A tryptophan sat on a helix in the middle of this site, with greasy side chains around it and a cluster of arginines to one side. It belonged to the target, the diversity-generating retroelement protein Avd from Betaproteobacteria, and the binder was a 115-residue nanobody.

Target: MNRPQGRGATALEKHYAFLLWLLPTLEQFPRGQKFLLGDRMQTAALLTMEALVEATYSRRPDAILNRANLDLEKLRVLCRLAHDLRHLDHRRYEFAARALDETGRLVGGWRKALQARTGDADGPE

Starting nanobody: QVQLQESGGGLVQAGGSLRLSCAASGSISSFPALTWYRQAPGKQREWVATMINGEDIFYASSVEGRFTLSRDNAKNTVYLQMNSLKPEDTAVYYCNLLRSLNQYWGQGTQVTVSS

This is the structural model for those sequences.
Amino acid sequence: MNRPQGRGATALEKHYAFLLWLLPTLEQFPRGQKFLLGDRMQTAALLTMEALVEATYSRRPDAILNRANLDLEKLRVLCRLAHDLRHLDHRRYEFAARALDETGRLVGGWRKALQARTGDADGPE
Amino acid sequence: QVQLQESGGGLVQAGGSLRLSCAASGSISSFPALTWYRQAPGKQREWVATMINGEDIFYASSVEGRFTLSRDNAKNTVYLQMNSLKPEDTAVYYCNLLRSLNQYWGQGTQVTVSS
Repeated sequence: MNRPQGRGATALEKHYAFLLWLLPTLEQFPRGQKFLLGDRMQTAALLTMEALVEATYSRRPDAILNRANLDLEKLRVLCRLAHDLRHLDHRRYEFAARALDETGRLVGGWRKALQARTGDADGPE
Repeated sequence: QVQLQESGGGLVQAGGSLRLSCAASGSISSFPALTWYRQAPGKQREWVATMINGEDIFYASSVEGRFTLSRDNAKNTVYLQMNSLKPEDTAVYYCNLLRSLNQYWGQGTQVTVSS
């Protein structure tokens, strides 16, 4: 098993812990929003998790991590929308924002480490 | 490799209180998530409360204001203080710890709230 150490393992661990909070929280949305906004939030969060797992086993993880960054950004905006619509209170929204920012920083660090190795070993491409 | 043992369950009258304990065989201070779940007979397991990174604590809406999650790192123990108990709180309560993408579960402790 070729699991990354450092930022990659930490990013996946942190995001998984966030999911253990997020999914039950979304179940408590009003029924109409659970299957609309909640479904979109769940999808972005799970796609992020899947990308972090996939990047662990890929020879070319940078593109996968770029997709993870996009899904994190979608999720951040969806959380803000949920807050604006009163489905997340201020405390829950601030927690989500902090958690997603932390995951994003860890993904960014992971990408930087990969770019340094690619530049050192093989050059551009 | 972390073993969990819940205790503190029992029979209590509605309106009463119980404090559940979850003792871990190793340190709990670094776990990203510490969670209580419960399961009533014939129902799916229900999330009750989670502590994230030792800082942020969240509760299911059905228990918020009545239950309090805490921990004692020196004793490697997680607590769930349950006040104003209702018959609907009757369930087996499970402690769960997350580390390195592994979830560690106890065997559960029965809570029965009589009307």

Every structure here was modelled, and every verdict on binding is a prediction drawn from those models rather than a measurement. Numbering runs sequentially along each chain, without an antibody scheme. Substitutions were always in the nanobody, made on the best design so far, called the parent.

Round 1 was G54E+L101F. G54 in CDR2 had no steady partner, while L101 in CDR3 rested against target L12 and Y16. The pair was expected to lower affinity sharply. No reliable binding mode emerged, so the blame could not be assigned to either substitution.

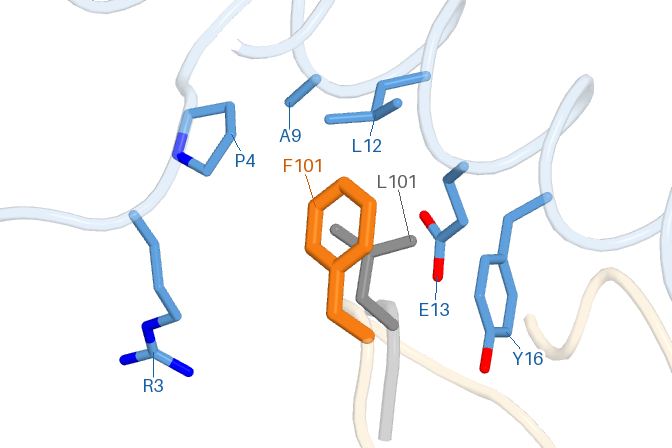
L101F, with the old side chain in gray, the new one in orange and target residues, including L12, E13 and Y16, in blue. Throughout, dashed lines are the polar contacts of just the one model drawn; the discussion ignores those that don't recur across predictions.

Round 2 tried F58G+R99E+L101I. F58 in CDR2 nestled among target W21, R91, R92 and F95, R99 grazed target E13, and L101 lay on target L12 and Y16. Applied to the parent, the trio strongly disfavored predicted binding. The complex could not be placed with confidence. Losing the well-surrounded F58 ring was a plausible cause, though it was not tested alone.

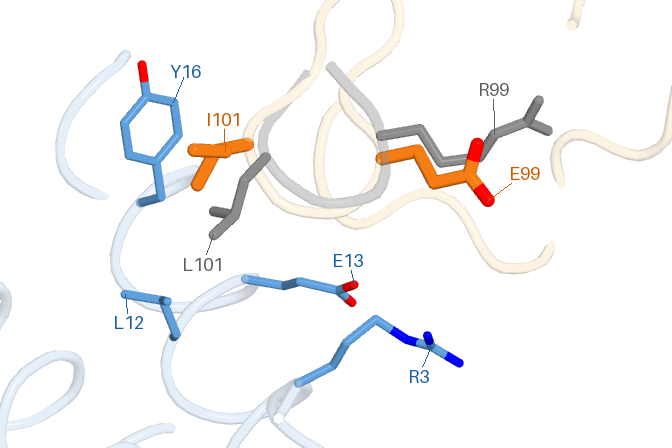
L101I and R99E beside target R3, L12, E13 and Y16.

Round 3 brought I57L+L101K. I57 made a backbone hydrogen bond with target R91, and L101 still met target L12 and Y16. The variant was predicted to show far weaker binding than the parent. It found no convincing fit, perhaps because a charged lysine suited that greasy patch poorly, although I57L may have contributed.

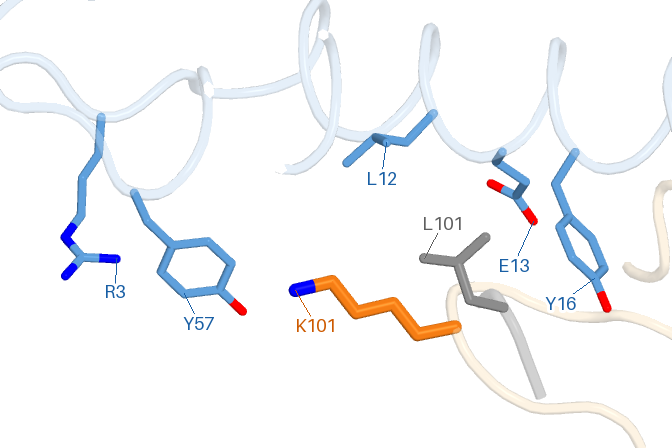
L101K near target L12, E13 and Y16.

Round 4 made D56E, lengthening an aspartate that leaned on target F95 and formed a salt bridge with target R98. As a variant of the parent, it was a weaker binder in the model. The glutamate kept those contacts and added a salt bridge to target R91, so the contacts did not explain the loss.

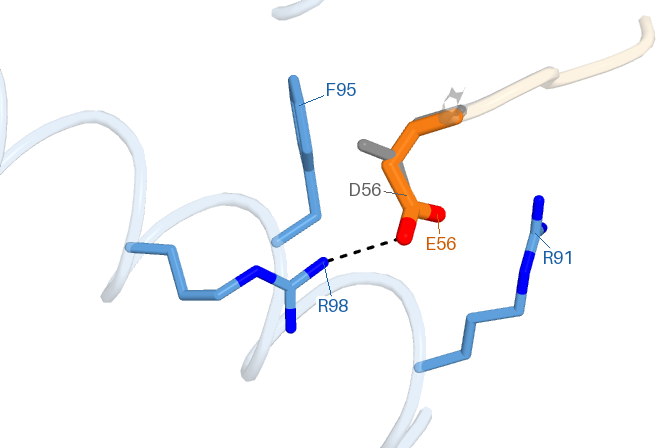
D56E with target R91, F95 and R98.

Round 5 tested L98D, at a CDR3 leucine tucked against target Y16, A17 and L20. Swapping in aspartate was predicted to leave the nanobody a much weaker binder. No dependable complex remained. A carboxylate gives up water reluctantly, and this largely nonpolar surface probably offered little in return.

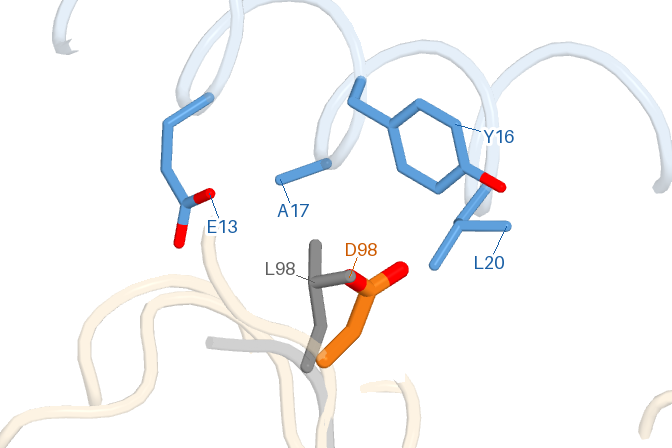
L98D laid onto the parent's pose, with target E13, Y16, A17 and L20.

Round 6 moved to CDR1 with P32V, where the proline touched target E13. As for the result, the nanobody was computed to bind more loosely. Valine reached target A17 as well as E13, and binder Y59 gained a backbone hydrogen bond with target R92. The added contacts left the decline unexplained.

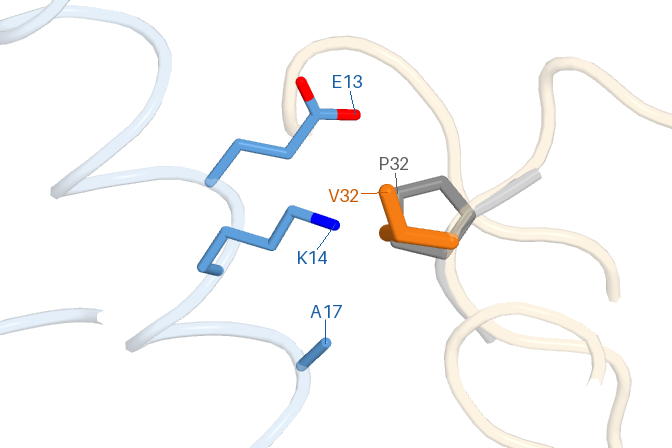
P32V next to target E13, K14 and A17.

Round 7 was I57P, at the residue with a backbone hydrogen bond to target R91. It was expected to raise affinity, and the variant became the parent. The bond survived while the binder's neighboring residues rearranged: E55 took over from D56 in touching target F95 and pairing with target R98, and D56 gained a backbone hydrogen bond with target R91. Proline restricts the backbone, and it may have held CDR2 in a better-fitting shape.

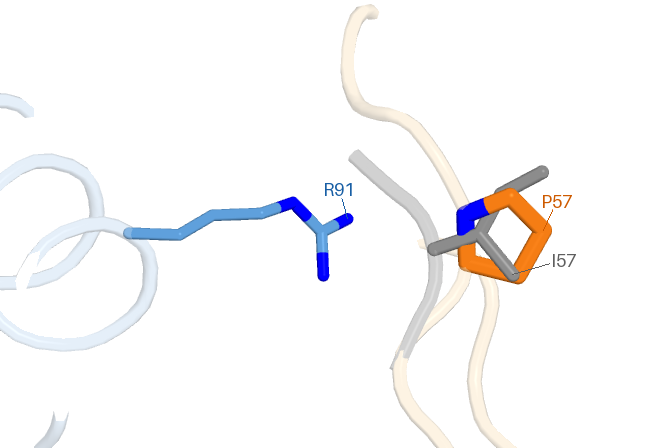
I57P alongside target R91.

Round 8 tried L101F alone, enlarging the leucine on target L12 and Y16. Applied to the new parent, it heavily disfavored modelled binding. The ring met the same residues, so the contacts gave no clear reason, though its shape may have fitted badly in this version of CDR3.

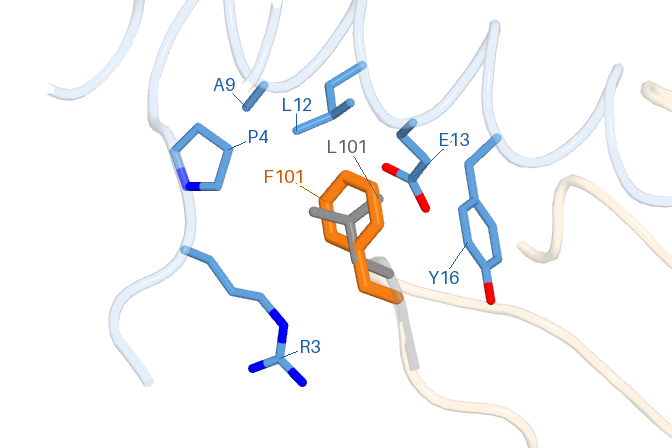
L101F among target residues including L12, E13 and Y16.

Round 9 combined T50R+I52G+R99E. T50 had no consistent contact, I52 pressed on target A17, W21 and F95, and R99 brushed target E13. The variant was predicted to bind far more weakly than the parent, and its placement was uncertain. Stripping I52 from the tryptophan's side was a likely cost, but either charge change could also have hurt.

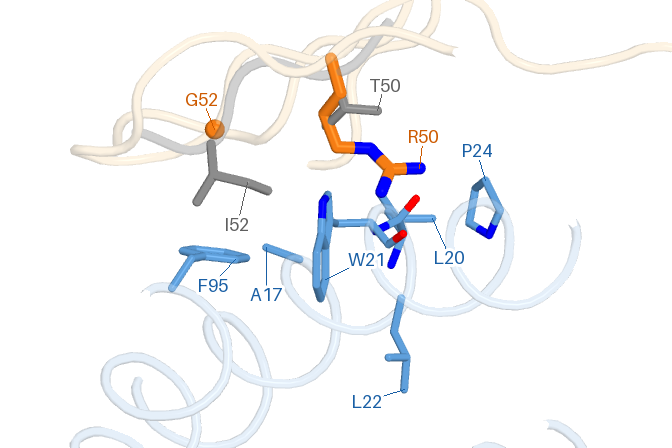
I52G and T50R laid onto the parent's pose, near target A17, L20, W21 and F95.

Round 10 made P57V, replacing the proline at the backbone link to target R91. This variant of the parent was a weaker binder by prediction. The link held, but binder D56 lost its own bond to target R91 and reclaimed target F95 and R98 from binder E55. That reversal supported the idea that proline organized the loop.

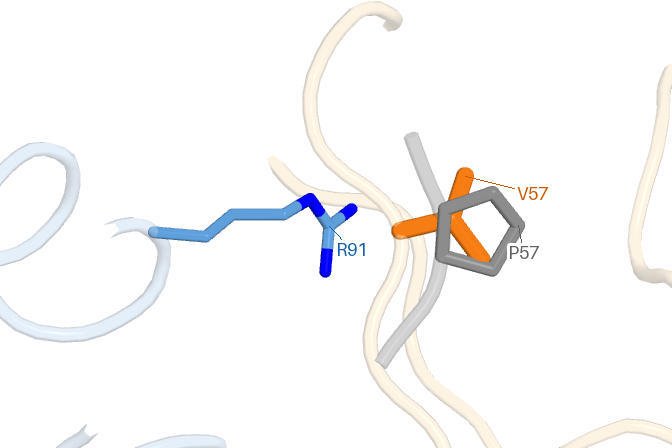
P57V alongside target R91.

Round 11 was L98F+L101F. L98 lay on target Y16, A17 and L20, and L101 on target L12 and Y16. Swapping in both rings was predicted to make a stronger binder, and both were carried forward. Each kept its position's contacts and also reached target E13. Since L101F alone had done badly on the same parent, L98F appeared to make the difference, possibly by covering the helix more fully or reseating CDR3.

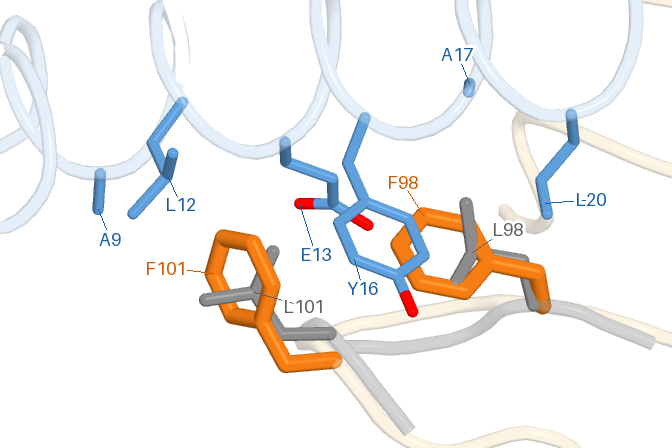
L98F and L101F against target L12, E13, Y16, A17 and L20.

Round 12 tested P32D, at the proline resting on target E13. This time the nanobody was modelled as binding more tightly, and the substitution joined the parent. Aspartate formed a salt bridge with target K14, which valine could not have done. That pairing apparently outweighed both the like charge of nearby target E13 and the loss of packing by binder T50 on target W21 and binder I52 on target A17.

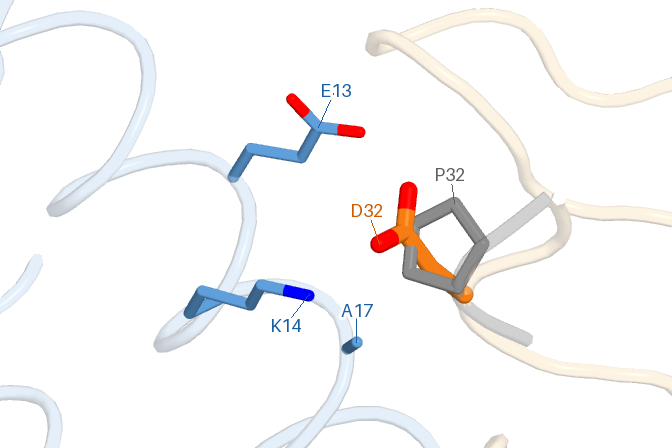
P32D next to target E13, K14 and A17.

Round 13 made F101G, at a ring that now sat on target L12 and E13. It was expected to lower affinity greatly. No trustworthy fit was found, presumably because glycine removed the packing and loosened the loop.

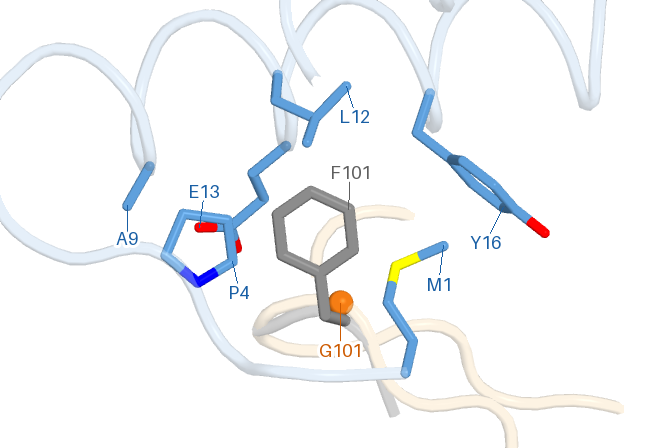
F101G laid onto the parent's pose, near target L12, E13 and Y16.

Round 14 brought T50I+F98Y+F101L. T50 only skimmed target L20, F98 covered target Y16, A17 and L20, and F101 touched target L12 and E13. Applied to the parent, the set favored predicted binding and was kept. I50 settled against target L20 and W21, Y98 added a hydrogen bond to the backbone of target E13, and L101 retained the ring's partners. Binder I52 also regained target A17, and binder Q103 hydrogen-bonded to target Y16. Fuller nonpolar packing and the new hydroxyl both plausibly helped, but their effects were not separated.

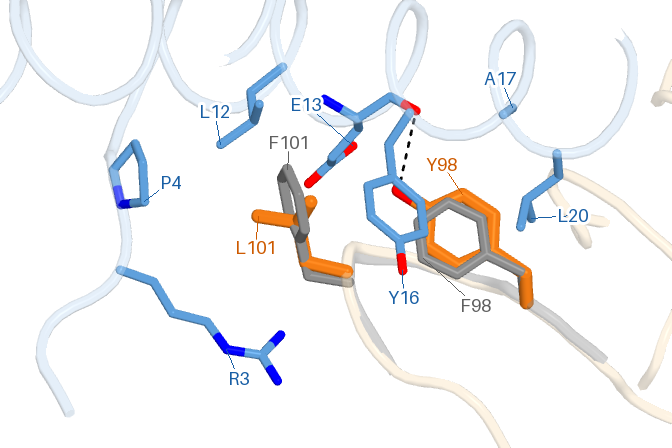
F98Y and F101L with target residues including L12, E13, Y16, A17 and L20.

Round 15 tried I50T+I52L+S100G. I50 contacted target L20 and W21, I52 met target A17 and F95, and S100 lightly touched target R3 and E13. Far weaker binding than the parent's was predicted, with no settled orientation. Altering both isoleucines may have spoiled the fit around the tryptophan, and glycine may have made CDR3 floppier.

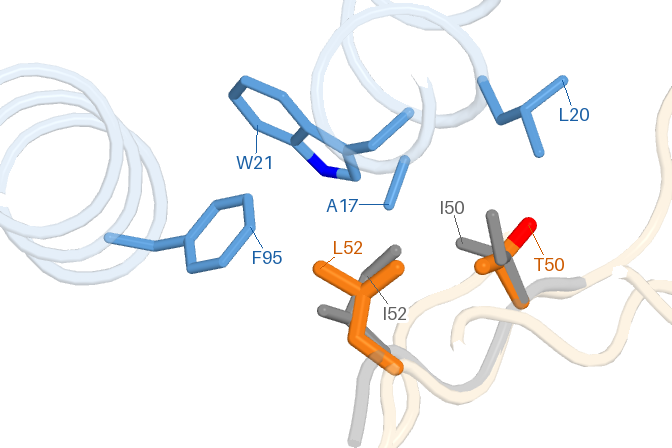
I52L and I50T laid onto the parent's pose, with target A17, L20, W21 and F95.

Round 16 restored two starting residues with I50T+P57I. I50 lay against target L20 and W21, and P57 held its backbone bond with target R91. As a variant of the parent, this was a weaker computed binder. Threonine hardly reached target L20. I57 kept the backbone bond, but binder D56 again displaced E55 at target F95 and R98. Thinner packing and the loop's rearrangement probably shared the cost.

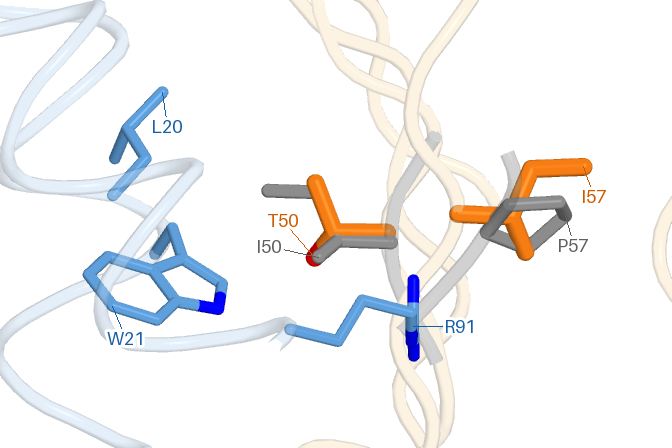
I50T and P57I with target L20, W21 and R91.

Round 17 was N102S, at a CDR3 residue that just brushed target R3. Swapping in serine was predicted to leave an about equally good binder, and the parent stayed. Serine made the same glancing contact, suggesting that this position contributed little.

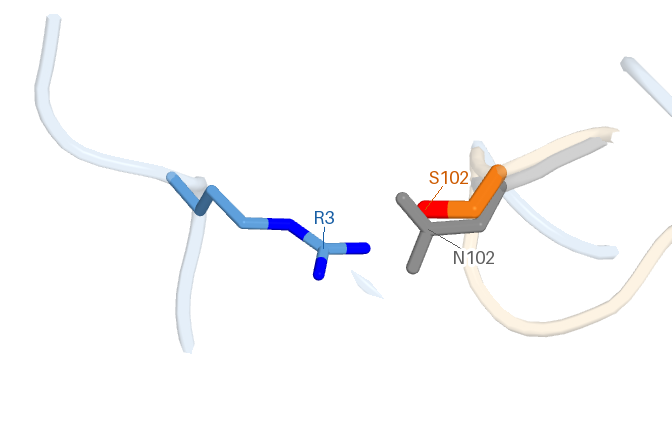
N102S beside target R3.

Round 18 tested F58K+Y98Q. F58 sat among target W21, R91, R92 and F95, while Y98 covered target Y16, A17 and L20 and bonded to the backbone of target E13. Here the nanobody was predicted to bind much more loosely. No credible complex formed, likely because both rings were gone and a lysine had been placed near the target's arginines.

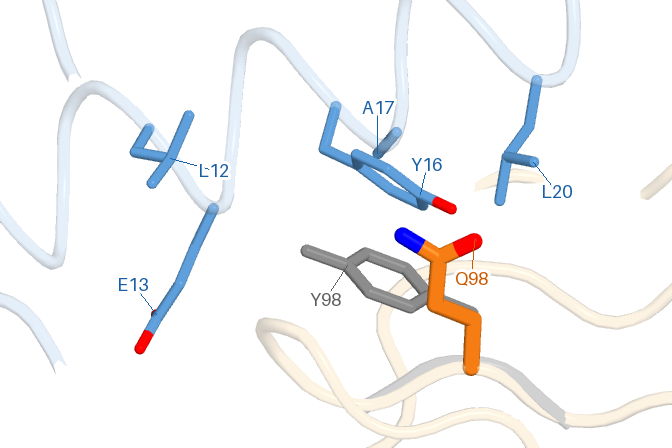
Y98Q laid onto the parent's pose, near target E13, Y16, A17 and L20.

The best design overall came from round 14. It differed from the start by P32D+T50I+I57P+L98Y and was predicted to bind far better, with a confidently modelled interface.

Final nanobody: QVQLQESGGGLVQAGGSLRLSCAASGSISSFDALTWYRQAPGKQREWVAIMINGEDPFYASSVEGRFTLSRDNAKNTVYLQMNSLKPEDTAVYYCNLYRSLNQYWGQGTQVTVSS

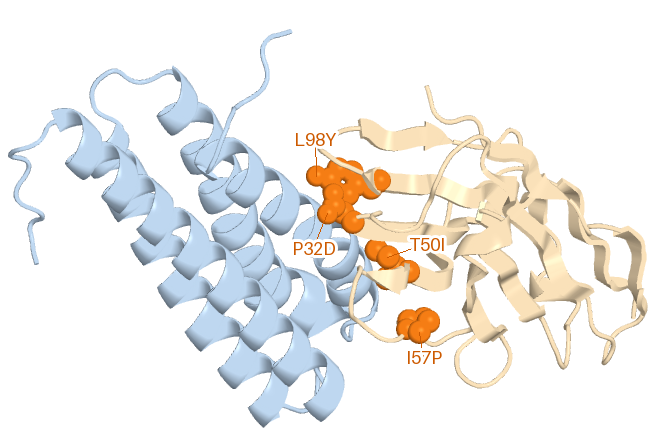
The whole final complex, with the target in pale blue, the binder in pale orange and the side chains that differ from the start as orange spheres.

For this target, the predictions favored nonpolar cover over the helical surface around its W21. On the binder, that meant isoleucines at 50 and 52, phenylalanine at 58, and an aromatic ring at 98 lying across target Y16, A17 and L20. Binder position 101 suited leucine, with phenylalanine tolerated only alongside a ring at 98. Proline was preferred at binder 57, where the CDR2 backbone met target R91. Around that core, the best model paired acids with the target's bases: binder D32 with target K14, E55 with target R98, and framework E64 with target R92.

The predictions disfavored aspartate at binder 98, glycine at 101, valine at 32 or 57, and glutamate at 56. Combinations that put glycine or lysine in place of the binder's large nonpolar contact residues also fared badly, so those side chains look best left bulky and uncharged.